# A nanobody against a DUF2116 family Zn-ribbon protein, one mutant at a time

The target is a DUF2116 family Zn-ribbon domain-containing protein from unclassified Bacteroidota.

Target sequence: MKERKCLECSEVIYGRSDKKFCSDQCRNTFNNRTNSISNTYIRKVNYIIRKNRKILEESLENSEKDAIRINRKKLIDKGFNFDYYTNIYKTQNNKYYYFSYEYGFTKIDDEYYTVVLRREYLNE

Starting nanobody, numbered sequentially from its first residue: QVQLVESGGGLVQAGGSLRLSCAASGSIFGIGDMGWYRQAPGKERELVAAISYFGGTNYADSVKGRFTISRDNAKNTVYLQMNSLKPEDTAVYYCNFDTIYGGNPRGGGVNYWGKGTPVTVSS

Predicted complex (target, then binder):
Amino acid sequence: MKERKCLECSEVIYGRSDKKFCSDQCRNTFNNRTNSISNTYIRKVNYIIRKNRKILEESLENSEKDAIRINRKKLIDKGFNFDYYTNIYKTQNNKYYYFSYEYGFTKIDDEYYTVVLRREYLNE
Amino acid sequence: QVQLVESGGGLVQAGGSLRLSCAASGSIFGIGDMGWYRQAPGKERELVAAISYFGGTNYADSVKGRFTISRDNAKNTVYLQMNSLKPEDTAVYYCNFDTIYGGNPRGGGVNYWGKGTPVTVSS
């Protein structure tokens, strides 16, 4: 007979063949740890996107328009993460704007980006 | 309301040059993307070149090195300088303006199109 082991503590399990834990305590500990890992990741991503939004918002503080040109290095120095956003807006002309909520960015060249505020996102 | 008016098309010999202009009128030209499309008879409309408000550009592979897009934000005008023209550049050229502002949040921005300006390149 093969021994069956608890998924949490690795002790031998006796009883029904569908039993995965040796106790309710082990089952609860296993489930709580798994949920904590997922919640930590969700909070990490939320923090990145909220920080990105704040950086873009600050870039527009003194703009007369809902757009400004900004140096890539200034974004990097503030800790901007180009890989995280809430959505993408693709224009008819195949230009991509990456939004952290209502604030977006698009690449101009290796040195510069455009930052925009799309107020229409706030009206949903 | 935005209206787009193209000009500068015509008949030209292969190897020649043309400069297309597209003037936008109305209250919301500002920050949106502008582009040039072309459509030859029996073909689908294709993107030729695009430019954002602050100068980011992209080009179709077939026109790189020969065509240059630019814009004058003070005049609300976009230009296409077409050099070393070939018979396969023959098409009706359309201006597009994609407003990033003022559009439907779910459906993207509002797009405006010009009526087109014909370009014929003879061999």

Every structure and every outcome in this talk is computed, with the effect of each change read from a structure prediction model's own judgment of the interface, and none of it is measured.

## D33→S with G102→T

The first mutant carries two substitutions, D33→S in CDR1 and G102→T in CDR3, and it is predicted to bind far more weakly. The starting design stays the running best. There, the binder's D33 hydrogen-bonds to the target's T91 and Y97 and also touches K95, while G102 uses its backbone to hydrogen-bond to E120. The model finds no reliable placement for the mutant, so there are no new contacts to compare. One likely factor is that serine lacks the negative charge that aspartate offers K95, but the pair can't be separated.

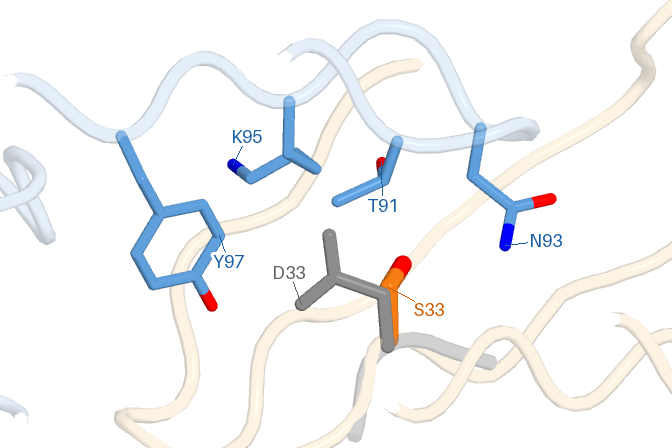
D33→S laid onto the earlier design's pose, with the old side chain in gray, the new one in orange and the target's T91, N93, K95 and Y97 in blue. In every panel, a dashed line is a polar contact in that particular model; the text counts only contacts that most of the models share.

## D33→T with N58→L

Next come D33→T and, in CDR2, N58→L. Predicted binding is again greatly reduced, and the running best is unchanged. The binder's N58 has only slight contact with the target's N93 and K95, whereas D33 has the hydrogen bonds we have just seen. Once more the mutant's pose is too uncertain to read. Threonine, like serine, is uncharged, which may leave K95 without its partner. Leucine at 58 could also contribute, and this mutant doesn't tell us how much.

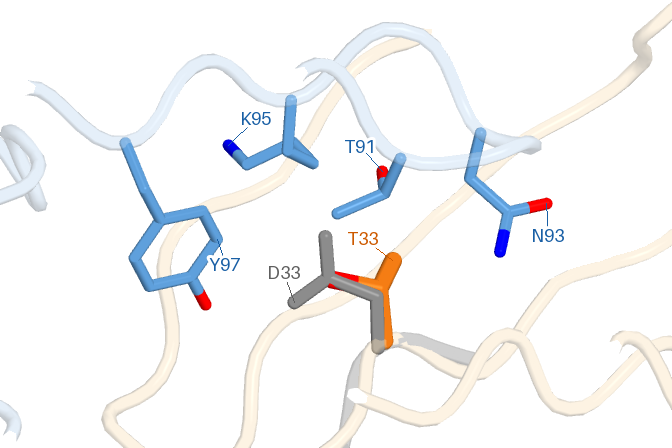
D33→T laid onto the earlier design's pose, near the target's T91, N93, K95 and Y97.

## Y53→L with G56→Q

Both substitutions here are in CDR2: Y53→L and G56→Q. This mutant is predicted to bind more weakly, so it isn't carried forward. Y53 rests against the target's K65, and leucine swaps that for a slight contact with A67. Q56 actually gains something, with side-chain hydrogen bonds to K95 and to the backbone of I108. Elsewhere, though, the binder's I31 loses A67, and D33 loses its contacts with T91 and K95. The new hydrogen bonds apparently don't make up for those losses.

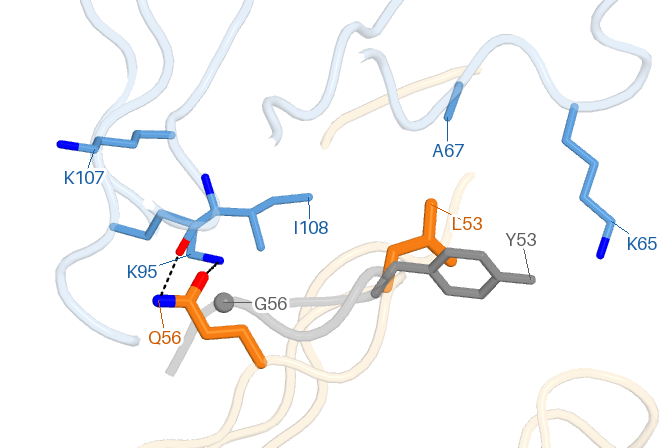
Y53→L and G56→Q, with the target's K65, A67, K95, K107 and I108.

## G35→S with N96→Y

Now G35→S in CDR1 joins N96→Y in CDR3. The prediction is much weaker binding, and the running best stands. G35 makes only slight contact with the target's N93. N96 does more: it sits against Q92 and hydrogen-bonds to N93. The mutant has no dependable pose, so we can't see what the tyrosine does. Its larger, aromatic side chain may suit this polar pair of target residues less well than asparagine, although the serine may share the blame.

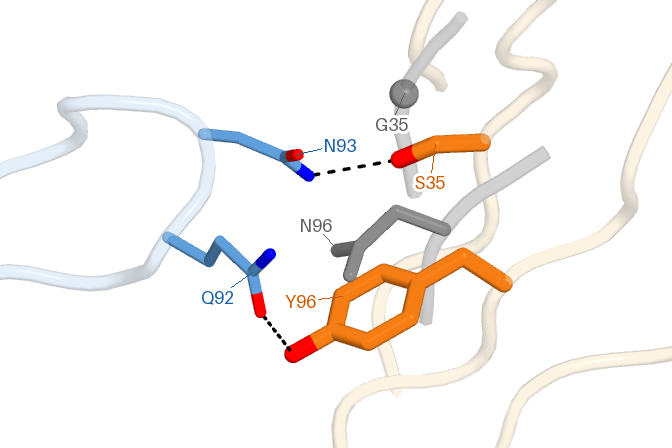
G35→S and N96→Y, beside the target's Q92 and N93.

## N58→L with G56→A

Back in CDR2, N58→L returns, this time with G56→A. Predicted binding is reduced, though less drastically than in the mutant before, and neither substitution is kept. In the running best, both positions lie at the edge of the contact: G56 comes near the target's K95 and I108, and N58 near N93 and K95. The mutant's interface isn't predicted with confidence. A plausible reason is that leucine puts a greasy side chain beside polar N93 and charged K95, but the alanine is not ruled out.

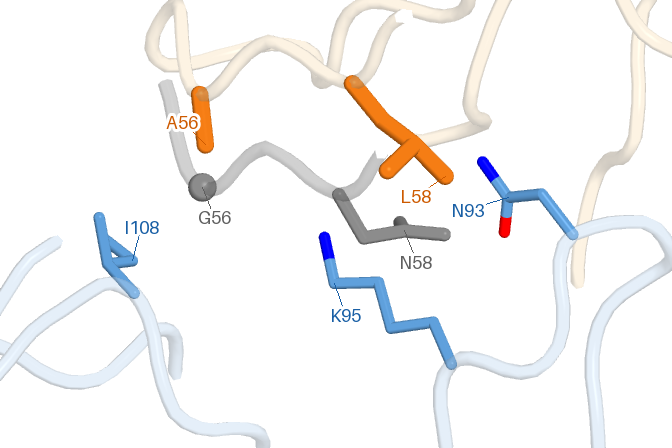
G56→A and N58→L, near the target's N93, K95 and I108.

## G108→R with G109→F

Two neighboring CDR3 glycines change together, G108→R and G109→F. Far weaker binding is predicted, and the running best stays where it is. G108 lightly touches the target's Y89 and R118, while G109 hydrogen-bonds to Y89 through its backbone. With both replaced, the model no longer gives a trustworthy pose. Two bulky side chains now stand where there were none, and arginine also brings a positive charge close to R118. Either could plausibly hurt.

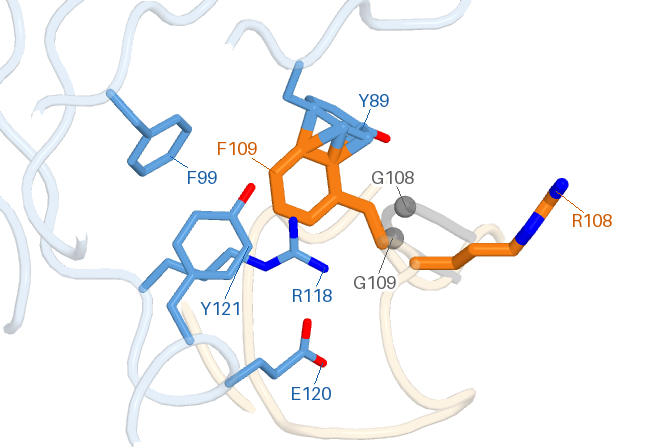
G108→R and G109→F, with the target's Y89, F99, R118, E120 and Y121.

## Y101→R with P105→S

Staying in CDR3, this mutant combines Y101→R and P105→S. It is predicted to bind more tightly, and it becomes the running best, so both substitutions are carried forward. Y101 hydrogen-bonds to the backbone of the target's D66. R101 forms a salt bridge with D66 instead, touches E120, and hydrogen-bonds to the backbone of L117. P105 touches E120 and E124; S105 hydrogen-bonds to E124 and to the backbone of N123. A positive charge facing acidic D66 and E120 is a sensible source of the gain, but the serine's share is unknown.

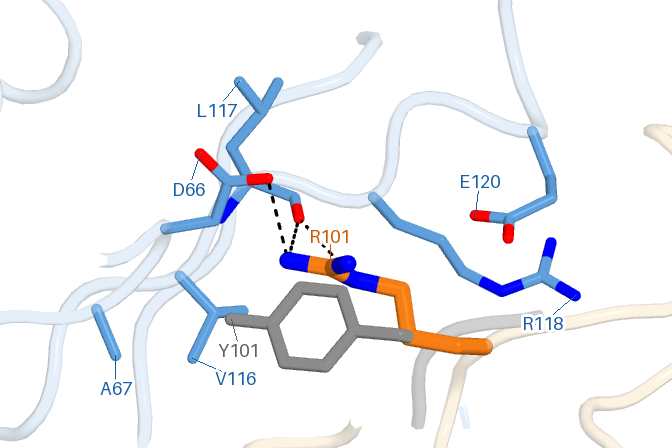
Y101→R, with the target's D66, A67, V116, L117, R118 and E120.

## I100→L

Here is a single substitution, I100→L in CDR3. Predicted binding is improved, and L100 joins the running best. Because nothing else changes, the credit belongs to this position. Both side chains sit against the target's aromatic Y89 and Y97, and both residues keep a backbone hydrogen bond to R118. Isoleucine also touches T91, whereas leucine touches V116. The two are equally greasy and the same size, so the difference probably lies in how the side chain is branched, with leucine trading a polar neighbor for an apolar one.

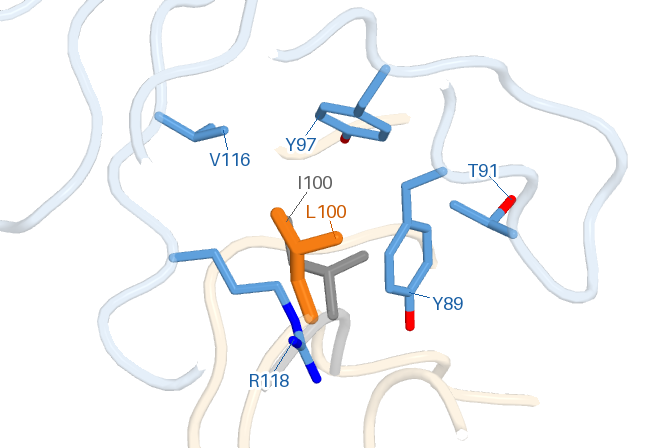
I100→L, with the target's Y89, T91, Y97, V116 and R118.

## G55→L with R101→H

G55→L in CDR2 is paired with R101→H in CDR3. The mutant is predicted to bind far more weakly, so R101 remains. Histidine gives up the salt bridge with the target's D66 and the hydrogen bond to the L117 backbone, and hydrogen-bonds to E120 instead. L55 finds no lasting partner on the target. Losing arginine's dependable positive charge beside D66 may well matter, but a leucine with nothing to hold could be costly too, and the two effects are mixed.

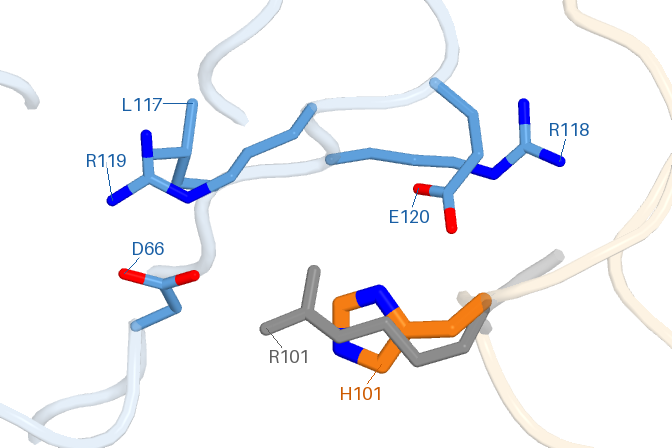
R101→H, with the target's D66, L117, R118, R119 and E120.

## D33→E

We return to CDR1 with D33→E on its own. Predicted binding is reduced, and aspartate stays. This is a useful test because the negative charge is kept and the side chain only gets longer. Glutamate still hydrogen-bonds to the target's T91 and still touches K95, but its other hydrogen bond goes to N93 rather than Y97, and the backbone hydrogen bond to N93 disappears. L100 also loses V116. Charge alone, it seems, isn't enough here; length appears to count.

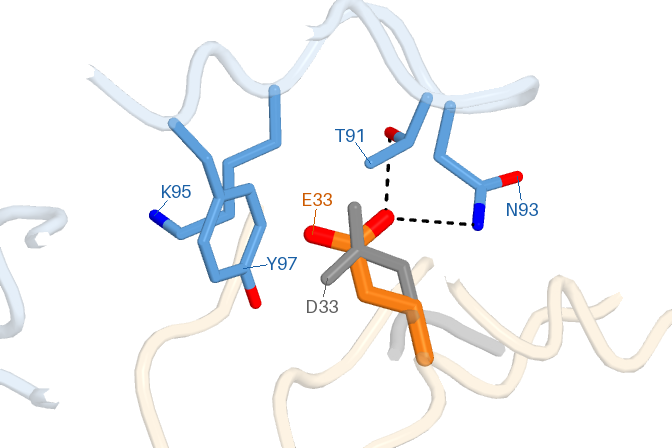
D33→E, with the target's T91, N93, K95 and Y97.

## D33→E with D98→E

The same D33→E now comes with a matching change in CDR3, D98→E. This mutant too is predicted to bind more weakly, and the running best holds. E33 keeps hydrogen bonds to the target's N93 and Y97 but loses the one to T91. E98 reproduces every listed contact of D98: hydrogen bonds to Y89 and to the backbone of Q92, and contact with Y89, T91 and Q92. Since D33→E alone already weakens the prediction, this pair can't say what E98 adds.

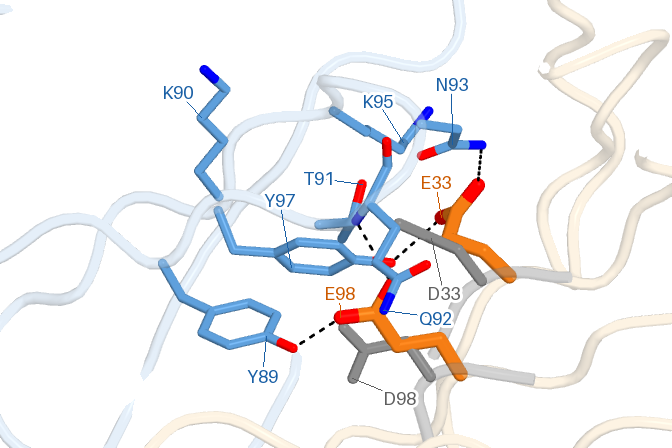
D33→E and D98→E, with the target's Y89, K90, T91, Q92, N93, K95 and Y97.

## N104→G

One CDR3 substitution this time, N104→G. Predicted binding is essentially unchanged, and the running best keeps its asparagine. N104 has only a slight contact with the target's R118. Glycine adds a backbone hydrogen bond to R118, and the nearby R101 picks up a salt bridge with E120. Those look like gains on paper, yet the prediction doesn't move, and the contacts don't explain why. At the least, the asparagine side chain doesn't seem to be needed.

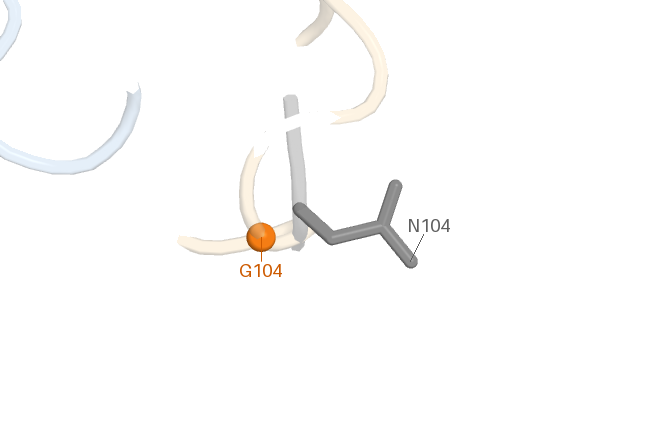
N104→G, where no target residue is close enough to be drawn.

## I31→T with S52→Y

I31→T in CDR1 is combined with S52→Y in CDR2. Much weaker binding is predicted, and neither change is adopted. In the running best, I31 lies against the target's D66, A67 and V116, and S52 touches K95. The mutant gives no clear pose to inspect. Threonine is smaller and more polar than isoleucine, so it probably offers less to A67 and V116. Tyrosine is far bulkier than serine, and that may be just as important.

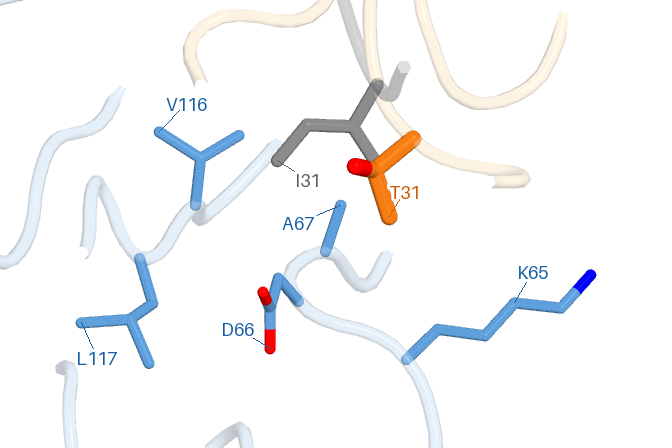
I31→T, with the target's K65, D66, A67, V116 and L117.

## D98→E

Now D98→E stands alone. It is predicted to bind more weakly, so D98 stays in the running best. As in the earlier pair, glutamate keeps all of aspartate's listed contacts with the target's Y89, T91 and Q92. What shifts is elsewhere: I31 loses D66 and V116, and D33 gains a salt bridge with K95 but loses its hydrogen bond to T91. The position's own contacts don't account for the drop. The extra length of glutamate may disturb its surroundings, but that is only an inference.

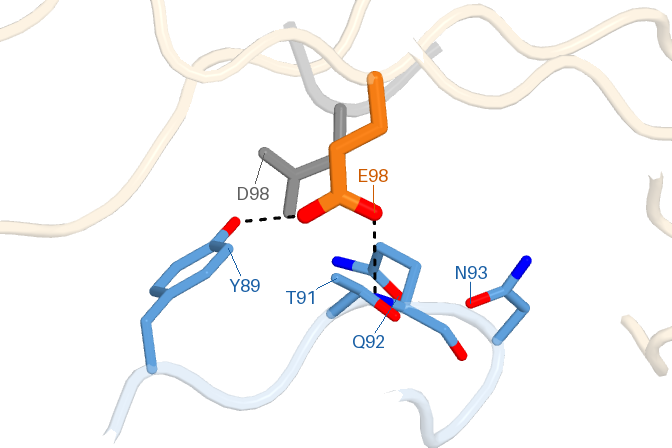
D98→E, with the target's Y89, T91, Q92 and N93.

## A50→Q with G109→Y

A50→Q in CDR2 accompanies G109→Y in CDR3. Predicted binding falls a long way, and the running best is retained. A50 is a small residue resting on the target's N93, and G109 hydrogen-bonds to Y89 through its backbone. The mutant's placement is too uncertain for a contact-by-contact reading. Both replacements are much larger than what they replace, so crowding is a reasonable suspicion at either site, or at both.

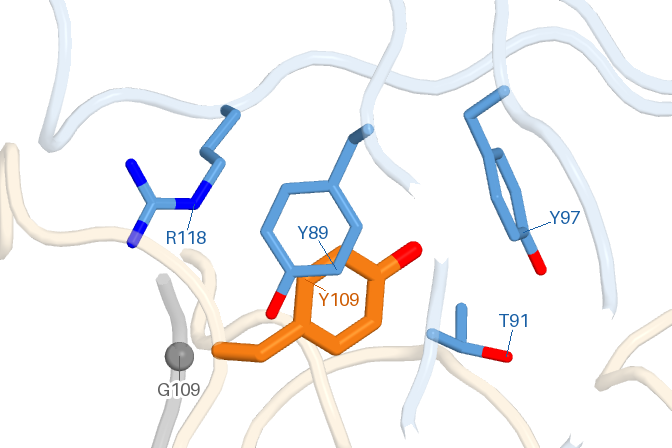
G109→Y laid onto the earlier design's pose, with the target's Y89, T91, Y97 and R118.

## G32→W with N104→Q

This mutant pairs G32→W in CDR1 with N104→Q in CDR3. It is predicted to bind more weakly and is set aside. Neither new side chain holds on to the target, although G32 had lightly touched Y97 and N104 had touched R118. R101 gains a salt bridge with E120, but I31 loses D66, and D98 loses its hydrogen bond to Y89. A large tryptophan without a partner is a likely burden; the glutamine's effect can't be separated.

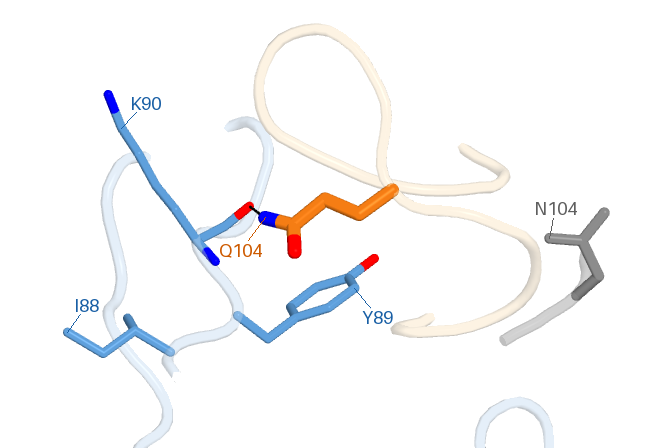
N104→Q, with the old binder laid onto the new pose, near the target's I88, Y89 and K90.

## I31→Y with G103→H

I31→Y in CDR1 comes with G103→H in CDR3. Predicted binding is improved, and both substitutions enter the running best. Y31 touches the target's K65, D66 and A67, giving up V116. H103 hydrogen-bonds to R118, but through its backbone, so its side chain has no listed role. Meanwhile R101 moves its salt bridge from D66 to E120. Tyrosine's large aromatic ring, with its polar hydroxyl, may suit this mixed patch, though the histidine could share the credit.

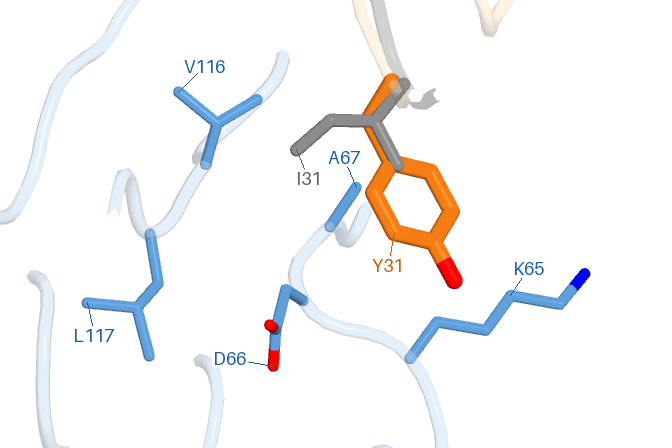
I31→Y, with the target's K65, D66, A67, V116 and L117.

## F54→L with D98→E

F54→L in CDR2 is joined by D98→E, seen before. The mutant is predicted to bind far more weakly, and the running best is kept. L54 still touches the target's I68, R69 and T114 but loses A67, while gaining a backbone hydrogen bond to R69. E98 again matches D98's contacts, yet D33 loses T91 altogether. D98→E alone gave a smaller drop in an earlier background, so losing phenylalanine's larger aromatic surface may add to the damage.

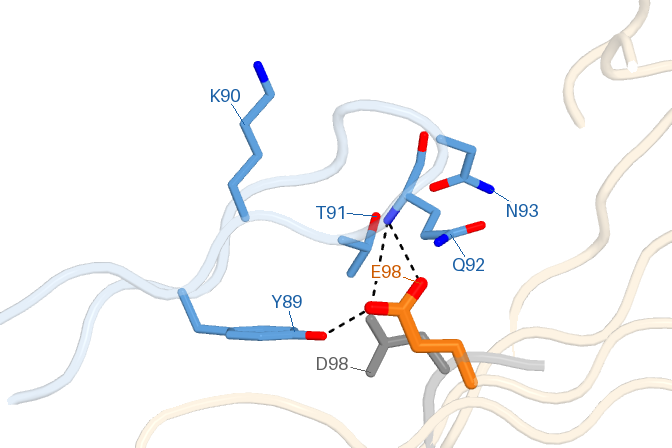
D98→E, with the target's Y89, K90, T91, Q92 and N93.

## The overall best

The best design overall is the mutant with I31→Y and G103→H, which also carries I100→L, Y101→R and P105→S. It is predicted to bind far more tightly than the starting nanobody.

Final nanobody: QVQLVESGGGLVQAGGSLRLSCAASGSIFGYGDMGWYRQAPGKERELVAAISYFGGTNYADSVKGRFTISRDNAKNTVYLQMNSLKPEDTAVYYCNFDTLRGHNSRGGGVNYWGKGTPVTVSS

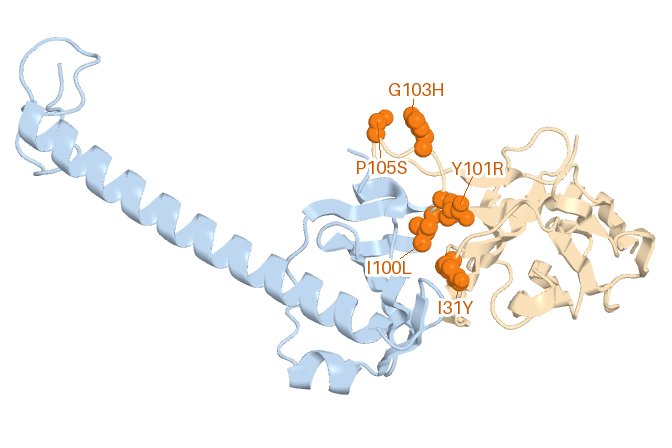
The whole final complex, with the target in pale blue, the binder in pale orange and the side chains that differ from the start as orange spheres.

## What this target wants from a binder

The predictions favor a short acidic side chain at binder positions 33 and 98. D33 serves the target's T91, N93 and K95, and D98 serves Y89 and Q92. Glutamate weakens the prediction at either site, even alone. Serine and threonine at 33 fare worse still, though always with a partner change.

Around the target's Y89, Y97 and V116, leucine at 100 is favored over isoleucine, and that result is isolated. Near D66 and E120, arginine at 101 looks best, with the reservation that both tyrosine and histidine were compared with it only in pairs. Aromatic side chains seem to suit positions 31 and 54, beside A67 and its neighbors, again on paired evidence.

Some positions seem to need little or no side chain. G109 and G102 work through their backbones, and every larger residue tried there came in a mutant with far weaker predicted binding. A50 and S52 also look best kept small, and N58 and N96 best kept polar, but none of these was tested alone. N104 is more forgiving, since glycine does no predicted harm.

What to avoid, then, is added bulk at the glycines, lost charge opposite K95 or D66, and trust in a new hydrogen bond by itself: several mutants gain one and are still predicted to bind no better.